The chemical problem at this site is a mixed surface. The target, a MarR family transcriptional regulator from Micrococcales, presents a helix where small and greasy side chains lie beside arginines, along with a loop and a largely polar patch on another helix. A binder has to cover the nonpolar parts without stranding the polar groups.

Target sequence: MTQSAPVLTSHRSSQVGEVLAAVIRLSRSLANPRSTPFGSTVLTRTQLDVLFFLAHAPDSVTPGQLAALLQVTPGAVTQLVDQLREHDMVEQFASDQDGRVRLLRLTTSARSQVETFESIAIQRCAPWFDTLTDEALTDLAGLLAQVKGGS

Starting binder, a 71-residue minibinder with two helices joined by a loop: MSRRERIRKEFMRQYLEERIRDLEFLIDLTIFLLKNFDVSEERRKDLEESLVSFIEMYVEAVRQLEEVERQ

Backbone model:
Amino acid sequence: MTQSAPVLTSHRSSQVGEVLAAVIRLSRSLANPRSTPFGSTVLTRTQLDVLFFLAHAPDSVTPGQLAALLQVTPGAVTQLVDQLREHDMVEQFASDQDGRVRLLRLTTSARSQVETFESIAIQRCAPWFDTLTDEALTDLAGLLAQVKGGS
Amino acid sequence: MSRRERIRKEFMRQYLEERIRDLEFLIDLTIFLLKNFDVSEERRKDLEESLVSFIEMYVEAVRQLEEVERQ
């Protein structure tokens, strides 16, 4: 929990504006859907968020964990999971610890597609950072993490 | 319409609706920055170009949604 309440001076407001303008410029390139690594399947932002969360989760994932992540009702998670299962992106299985608990994971095909998407996105975005040293890029990533309160 | 076709149509509709909402947010944010911040002439031009691009994407997404709903 970070306490940070600096006064929004005109200088600080200008600095925030410059960062937001840069974000808008970068977002323009990302918002142009020229191609998708998911073949002919189009996915919503929320569906993509779920796939990436499952791809990177260190442990088994429950529907409750997804509801908390997405800040939605359990019913909304059920509909989302059903949609992803119909597209062969997510599978559901019983917990080894408690057979009443249902767990979620990516299908093998979906995991491969998420990894490909990430690789393509990195290749697409890498030139944006060409003027930065490796150290500067690491520092930038750290600064951006601080903006969200460090998790 | 087959079951497979209904499912694909619903996915496309959901995708386009979310895309439209995302573009509306980007358009609103870009206009907000243009109105409320003194940015360099170069940055202002970049924002204006971004705004045009988002509006073009928005118009196309709306057209695609109308096409999906006709099917």

All structures here are computed, and so is every verdict on whether binding rises, falls or holds. Each trial mutates the template, meaning the best design so far. Residues belong to the binder unless I label them as the target's.

Trial 1 makes Q14->L and E18->T in the first helix. Q14 hydrogen bonds to target Q83, while E18 packs against target T44 and hydrogen bonds to target T46 and the R45 backbone. With these mutations included, the binder is predicted to underperform the template. No reliable pose emerges. Leucine cannot hydrogen bond through its side chain and threonine has less reach than glutamate, so either could be responsible.

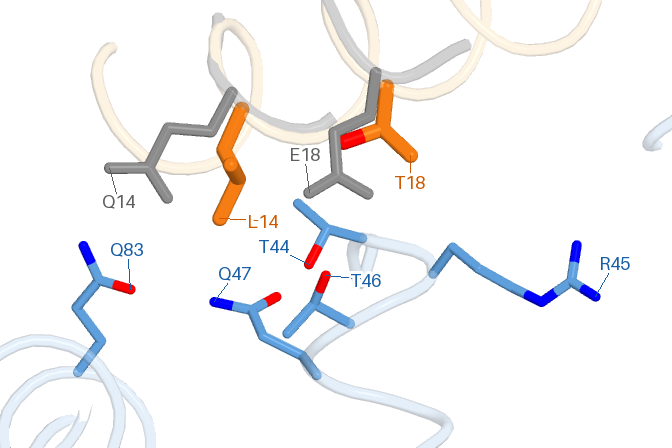
Q14->L and E18->T laid onto the template's pose near target T44, R45, T46 and Q83, with old side chains gray, new ones orange and target residues blue. Only one of the repeated predictions is pictured each time, with dashes for its possible hydrogen bonds; a bond that most other predictions lack is treated as absent in the text.

Trial 2 combines Y15->R with V39->I. Y15 rests on target V42, and V39, in the loop, grazes target E18. Computed against the template, the outcome is negative for binding. The model finds no convincing placement. Trading an aromatic ring for a charge beside a valine is a plausible cost, though the loop mutation is not excluded.

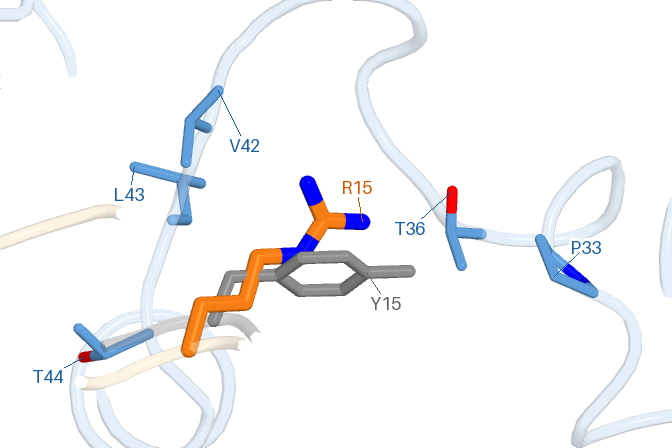
Y15->R near target P33, V42, L43 and T44.

Trial 3 tries E18->L and V39->F, replacing the glutamate that bonds to target R45 and T46 and the valine at the edge of target E18. The thing to know about this pair is that it weakens the predicted interaction. Again the pose is uncertain. Both variants lacking the binder's E18 have lost ground, which suggests its carboxylate matters, but neither changes it alone.

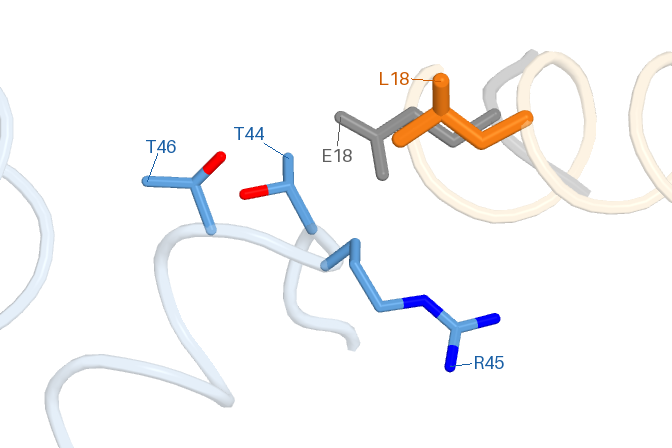
E18->L beside target T44, R45 and T46.

Trial 4 brings in L33->V, D38->N and E48->K. L33, in the first helix, packs on target L20; loop residue D38 and second-helix E48 have no lasting contacts. Introduced together, they are a predicted improvement, and this becomes the template. V33 touches both target L20 and I24, N38 makes a backbone hydrogen bond to target S14, and K48 stays unengaged. Elsewhere, F11 gains target Q47, T30 gains target I24 and F37 gains target V16. The shorter valine may let the helices settle together, though the credit belongs to the set.

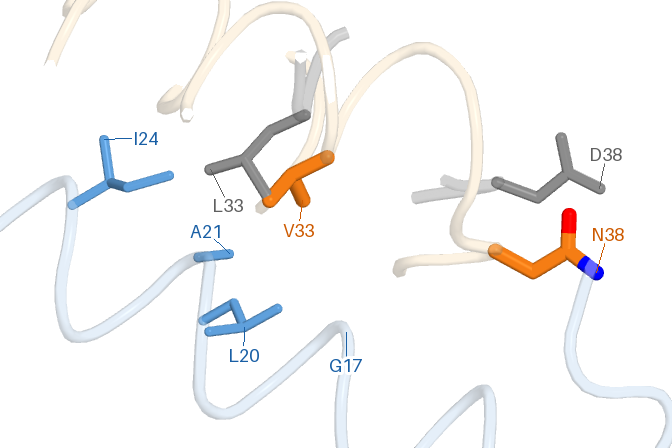
L33->V and D38->N with target G17, L20, A21 and I24.

Trial 5 makes R8->E and E49->Q. R8, early in the first helix, has no steady partner, whereas E49 forms a salt bridge with target R28. When it comes to this pair, modelled binding gets better, and both mutations are kept. E8 packs against target H87, F11 adds target L43 and E18 now packs on target R45. Q49 only brushes target R28, so that salt bridge appears dispensable. Glutamate may simply suit the histidine's neighborhood better than arginine does.

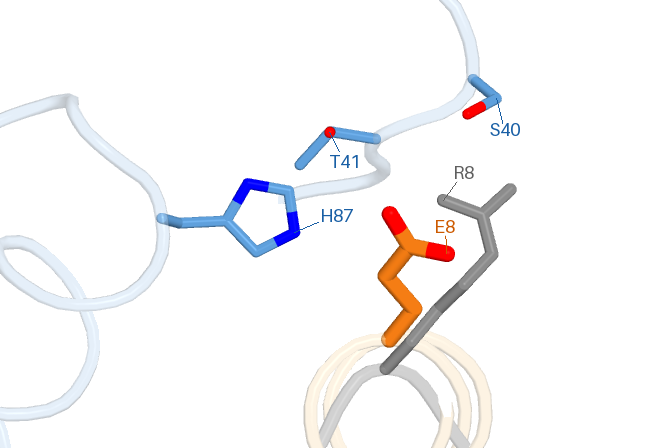
R8->E near target S40, T41 and H87.

Trial 6 applies L29->M, V33->L and N38->D, the latter two restoring starting residues. L29 packs on target I24, V33 on target L20 and I24, and the N38 backbone bonds to target S14. When these enter the template, predicted binding is greatly weakened. No dependable pose remains. Undoing much of trial 4 may be the cause, or methionine and leucine may crowd each other a helical turn apart.

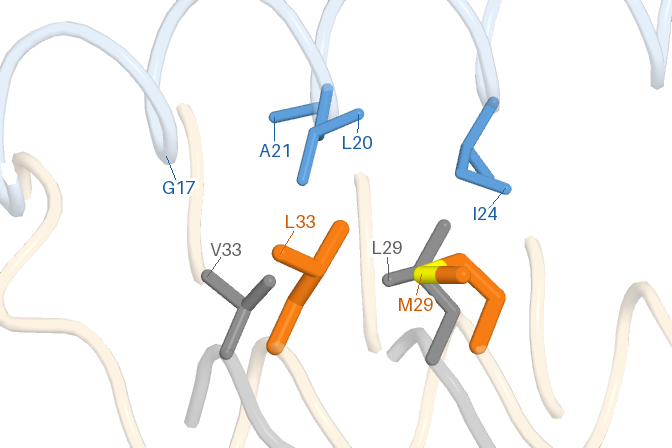
L29->M and V33->L facing target L20, A21 and I24.

Trial 7 pairs E8->A with L47->F. E8 lies against target H87, and L47, in the second helix, against target A21 and I24. Carrying both, the binder is expected to fall far short of the template. It cannot be placed with confidence. Alanine gives up most of the side chain that meets the histidine, and phenylalanine may not fit where leucine sits.

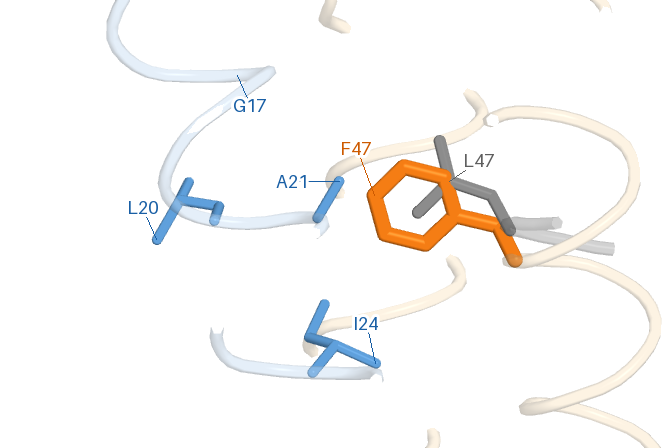
L47->F opposite target G17, L20, A21 and I24.

Trial 8 makes R3->P, S50->F and S53->D. R3 has a salt bridge to target E86. In the second helix, S50 skims target I24 and R28, and S53 packs on target R28. The computed comparison is positive for binding, so all three carry forward. F50 spreads over target I24, R25 and R28, and D53 adds a salt bridge to target R28. P3 has no steady contact, and F54 loses target S27. A ring covering isoleucine and the arginines' aliphatic stems, with an acid nearby for the charge, probably outweighs those losses.

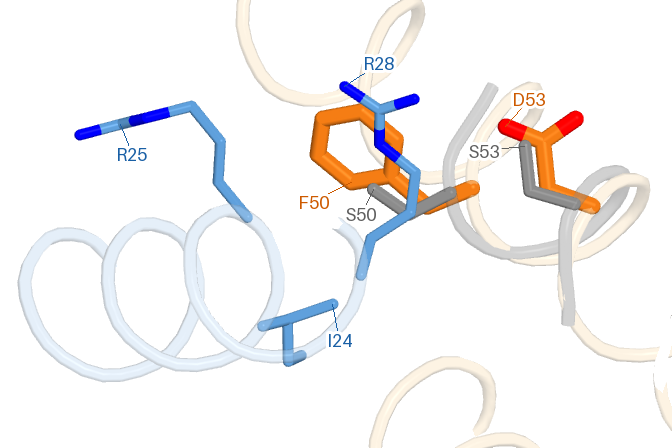
S50->F and S53->D against target I24, R25 and R28.

Trial 9 tests V33->E with L47->F. Both old residues touch target I24, with V33 also on target L20 and L47 on target A21. The point about this combination is that it sharply weakens the modelled interaction. There is no trustworthy pose to inspect. A carboxylate against a greasy patch would be costly to strip of water, and F47 has now appeared in two large losses.

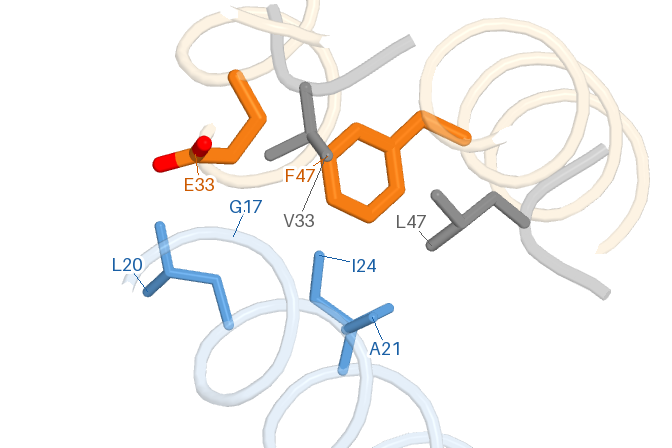
V33->E and L47->F around target L20, A21 and I24.

Trial 10 shortens two side chains, E8->D and F37->V. In this template E8 hydrogen bonds to target T41 and H87, while loop residue F37 covers target S13, V16, G17 and L20. In this binder, the pair is a major predicted setback. D8 hardly reaches target H87, and V37 keeps only target G17. Both retain their general chemistry, so lost reach is the likely trouble.

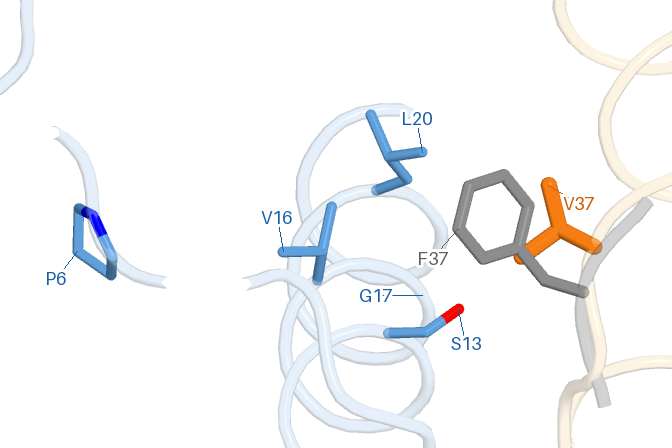
F37->V over target S13, V16, G17 and L20.

Trial 11 makes F11->N and T30->Y in the first helix. F11 sits among target T41, L43, Q83 and H87, and T30 makes glancing contact with target I24. As for these mutations, computed binding gets much worse. The binder has no well-defined pose. Asparagine probably leaves the ring's space unfilled, and tyrosine could add crowding near the isoleucine.

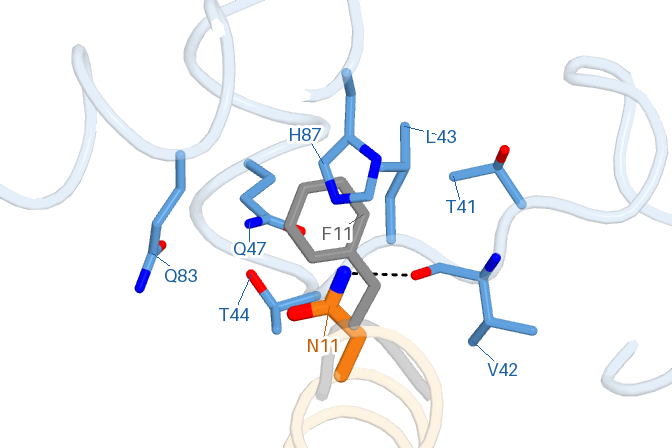
F11->N among target T41, L43, Q47, Q83 and H87.

Trial 12 combines M12->K with L29->M. M12 packs on target V42 and L29 on target I24. Once these are introduced, predicted binding is improved, giving a new template. K12 and M29 keep the same partners, and M57 picks up target R28. Lysine's hydrocarbon stem can stand in for methionine, but the contacts don't really explain the gain. Since M29 is accepted here, trial 6 more likely suffered from the reversions or their combination with it.

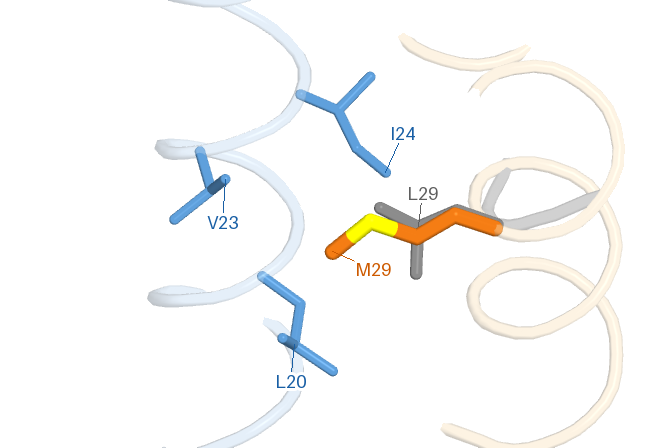
L29->M next to target L20, V23 and I24.

Trial 13 makes K12->G, L47->Y and D53->N. K12 touches target V42, L47 packs on target A21 and I24, and D53 pairs with the charge of target R28. With this trio in place, the binder should trail the template badly, according to the prediction. No credible pose is found. Glycine removes a side chain and tends to loosen a helix, asparagine cannot form the salt bridge, and tyrosine puts another ring at 47. Any could contribute.

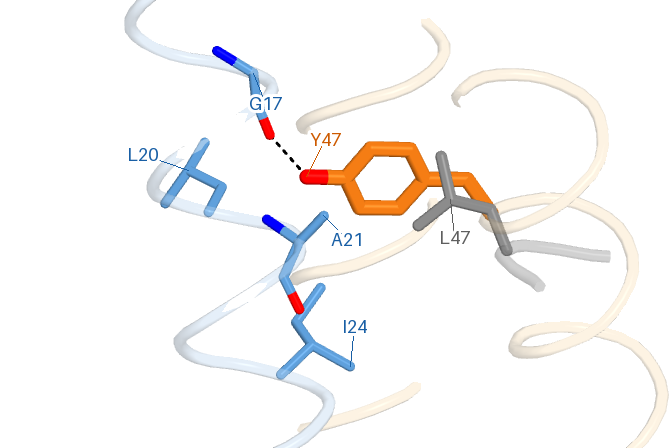
L47->Y facing target G17, L20, A21 and I24.

Trial 14 introduces Q14->R, E18->I and V39->D. Q14 hydrogen bonds to target Q47 and Q83, E18 has a salt bridge and a backbone hydrogen bond with target R45, and V39 lies on target G17. Computed against the template, the result is strongly negative for binding. The pose shifts: R14 bonds to target Q71, D39 bonds to target S14, I18 has no steady partner, and I7 leaves target Q83 and E86. The original polar pair may be what holds the first helix in register.

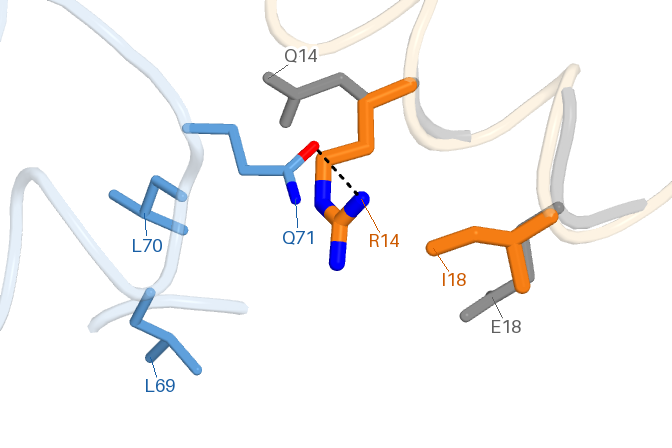
Q14->R and E18->I, with the old binder laid onto the new pose, near target L69, L70 and Q71.

Trial 15 makes I7->S, F11->N and M29->K. I7 packs on target Q83, E86 and H87, F11 on target L43, Q47, Q83, L84 and H87, and M29 on target I24. What to know here is that the modelled interaction becomes far weaker. S7 and K29 scarcely touch the target, and E8 loses its bonds to target T41 and H87. N11 does hydrogen bond to target Q47, H87 and the V42 backbone, but those bonds apparently cannot make up for so much lost packing.

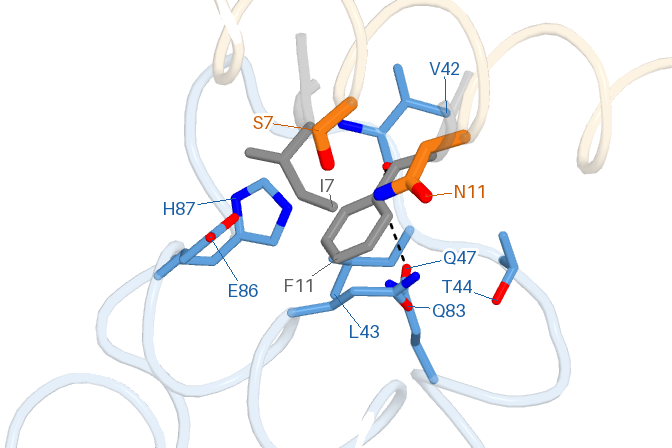
I7->S and F11->N with target V42, L43, Q47, Q83, E86 and H87.

Trial 16 applies E8->D, F11->L and D46->S. E8 bonds to target S40, T41 and H87, F11 fills the space between target L43 and H87, and D46, in the second helix, forms a salt bridge with target R25. Together they are a large setback for predicted binding. D8 bonds only to target H87, L11 merely grazes its surroundings, and S46 loses the arginine. I7 also lets go of target Q83 and H87, and Q14 of target Q47. Being hydrophobic seems insufficient at 11, although the other mutations share the suspicion.

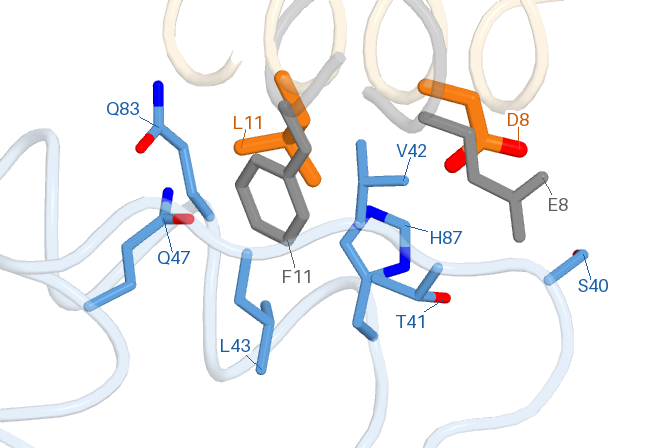
E8->D and F11->L near target S40, T41, L43, Q47, Q83 and H87.

Trial 17 pairs V39->I with V52->A. V39 rests on target G17, while V52 in the second helix has no regular contact. With these two, computed binding stays about where it was, and the template is unchanged. I39 touches target G17 and E18, and A52 remains out of contact. This tolerance for isoleucine points toward Y15->R as the problem in trial 2, albeit on a different template.

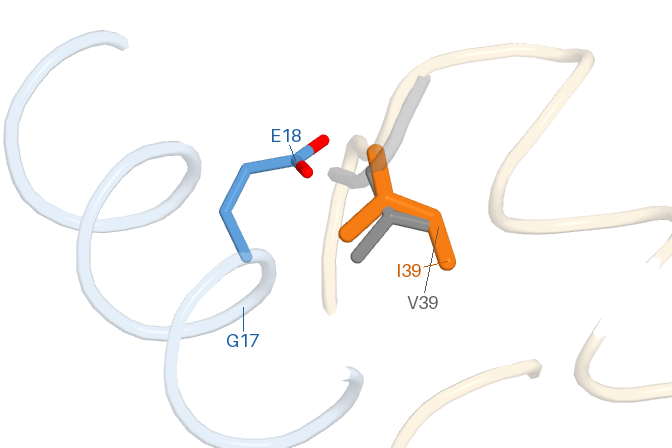
V39->I beside target G17 and E18.

Trial 18 makes E8->N, K12->V and L47->A. E8 bonds to target S40, T41 and H87, K12 packs on target V42, and L47 on target A21 and I24. When these go into the template, expected binding is severely weakened. The pose is unresolved. Asparagine lacks glutamate's reach and charge, valine is a poor helix former, and alanine may leave a gap. If 47 contributes to all its losses, it needs a close size match, with neither more bulk nor less.

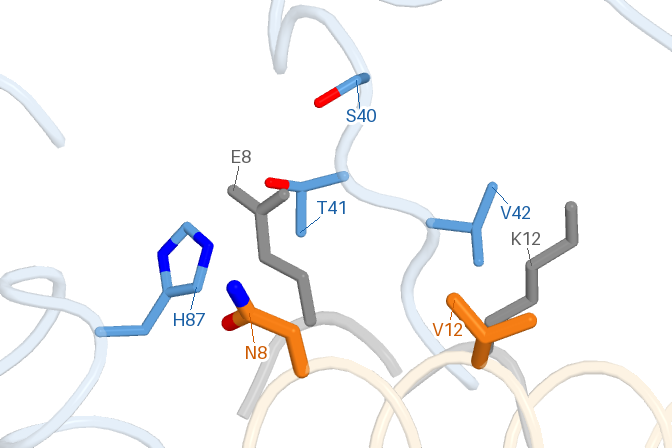
E8->N and K12->V laid onto the template's pose by target S40, T41, V42 and H87.

Trial 19 makes Y58->K and Q64->E, at second-helix positions with no steady target contact. With both included, the binder is predicted to do worse than the template. Neither new residue engages the target. M57 gains target N32, but R4 loses target H87 and F11 loses target Q47 and L84. The effect looks indirect, perhaps through how the binder's helices pack together.

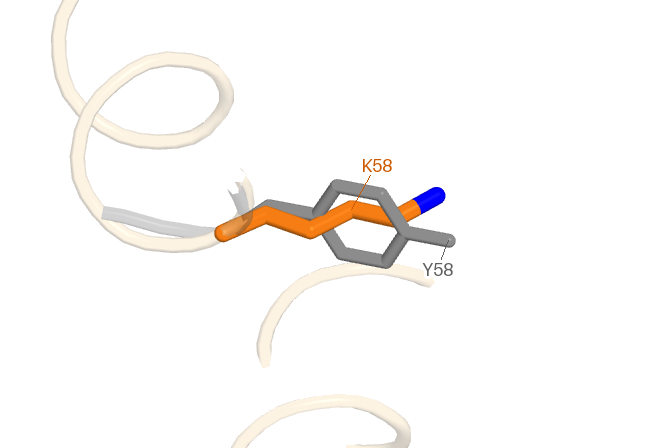
Y58->K, with no target residue close enough to be drawn.

The best design overall is the one from trial 12. It has a confidently modelled interface and is predicted to bind far better than the start, carrying R3->P, R8->E, M12->K, L29->M, L33->V, D38->N, E48->K, E49->Q, S50->F and S53->D.

Its sequence: MSPRERIEKEFKRQYLEERIRDLEFLIDMTIFVLKNFNVSEERRKDLKQFLVDFIEMYVEAVRQLEEVERQ

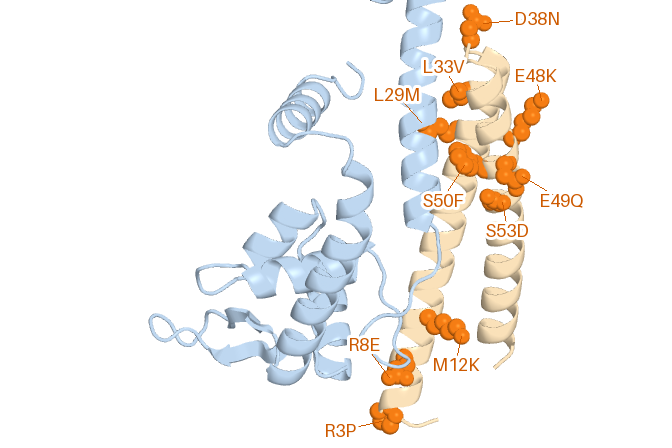
The whole final complex, with the target pale blue, the binder pale orange and side chains that differ from the start as orange spheres.

So what does this target want? Every trial changes several residues, so the individual preferences are inferences. Around target H87 and the nearby loop, the predictions favor phenylalanine at 11, supported by isoleucine at 7, and a full-length glutamate at 8 to reach target S40, T41 and H87. They also favor keeping Q14 for target Q47 and Q83, E18 for target R45, and side chains with some nonpolar length at 12 and 15 over target V42.

Along the target helix from V16 to I24, they favor fitted nonpolar residues: methionine at 29, valine at 33, phenylalanine at 37 and leucine at 47. At target R25 and R28, they favor packing from F50 and F54 combined with acids at 46 and 53.

By the same predictions, avoid shortening 8, 11 or 37, putting a charge at 29 or 33, removing the acid at 18, or resizing 47. Even positions away from the interface deserve care, since mutating them can cost contacts at the far end of the binder.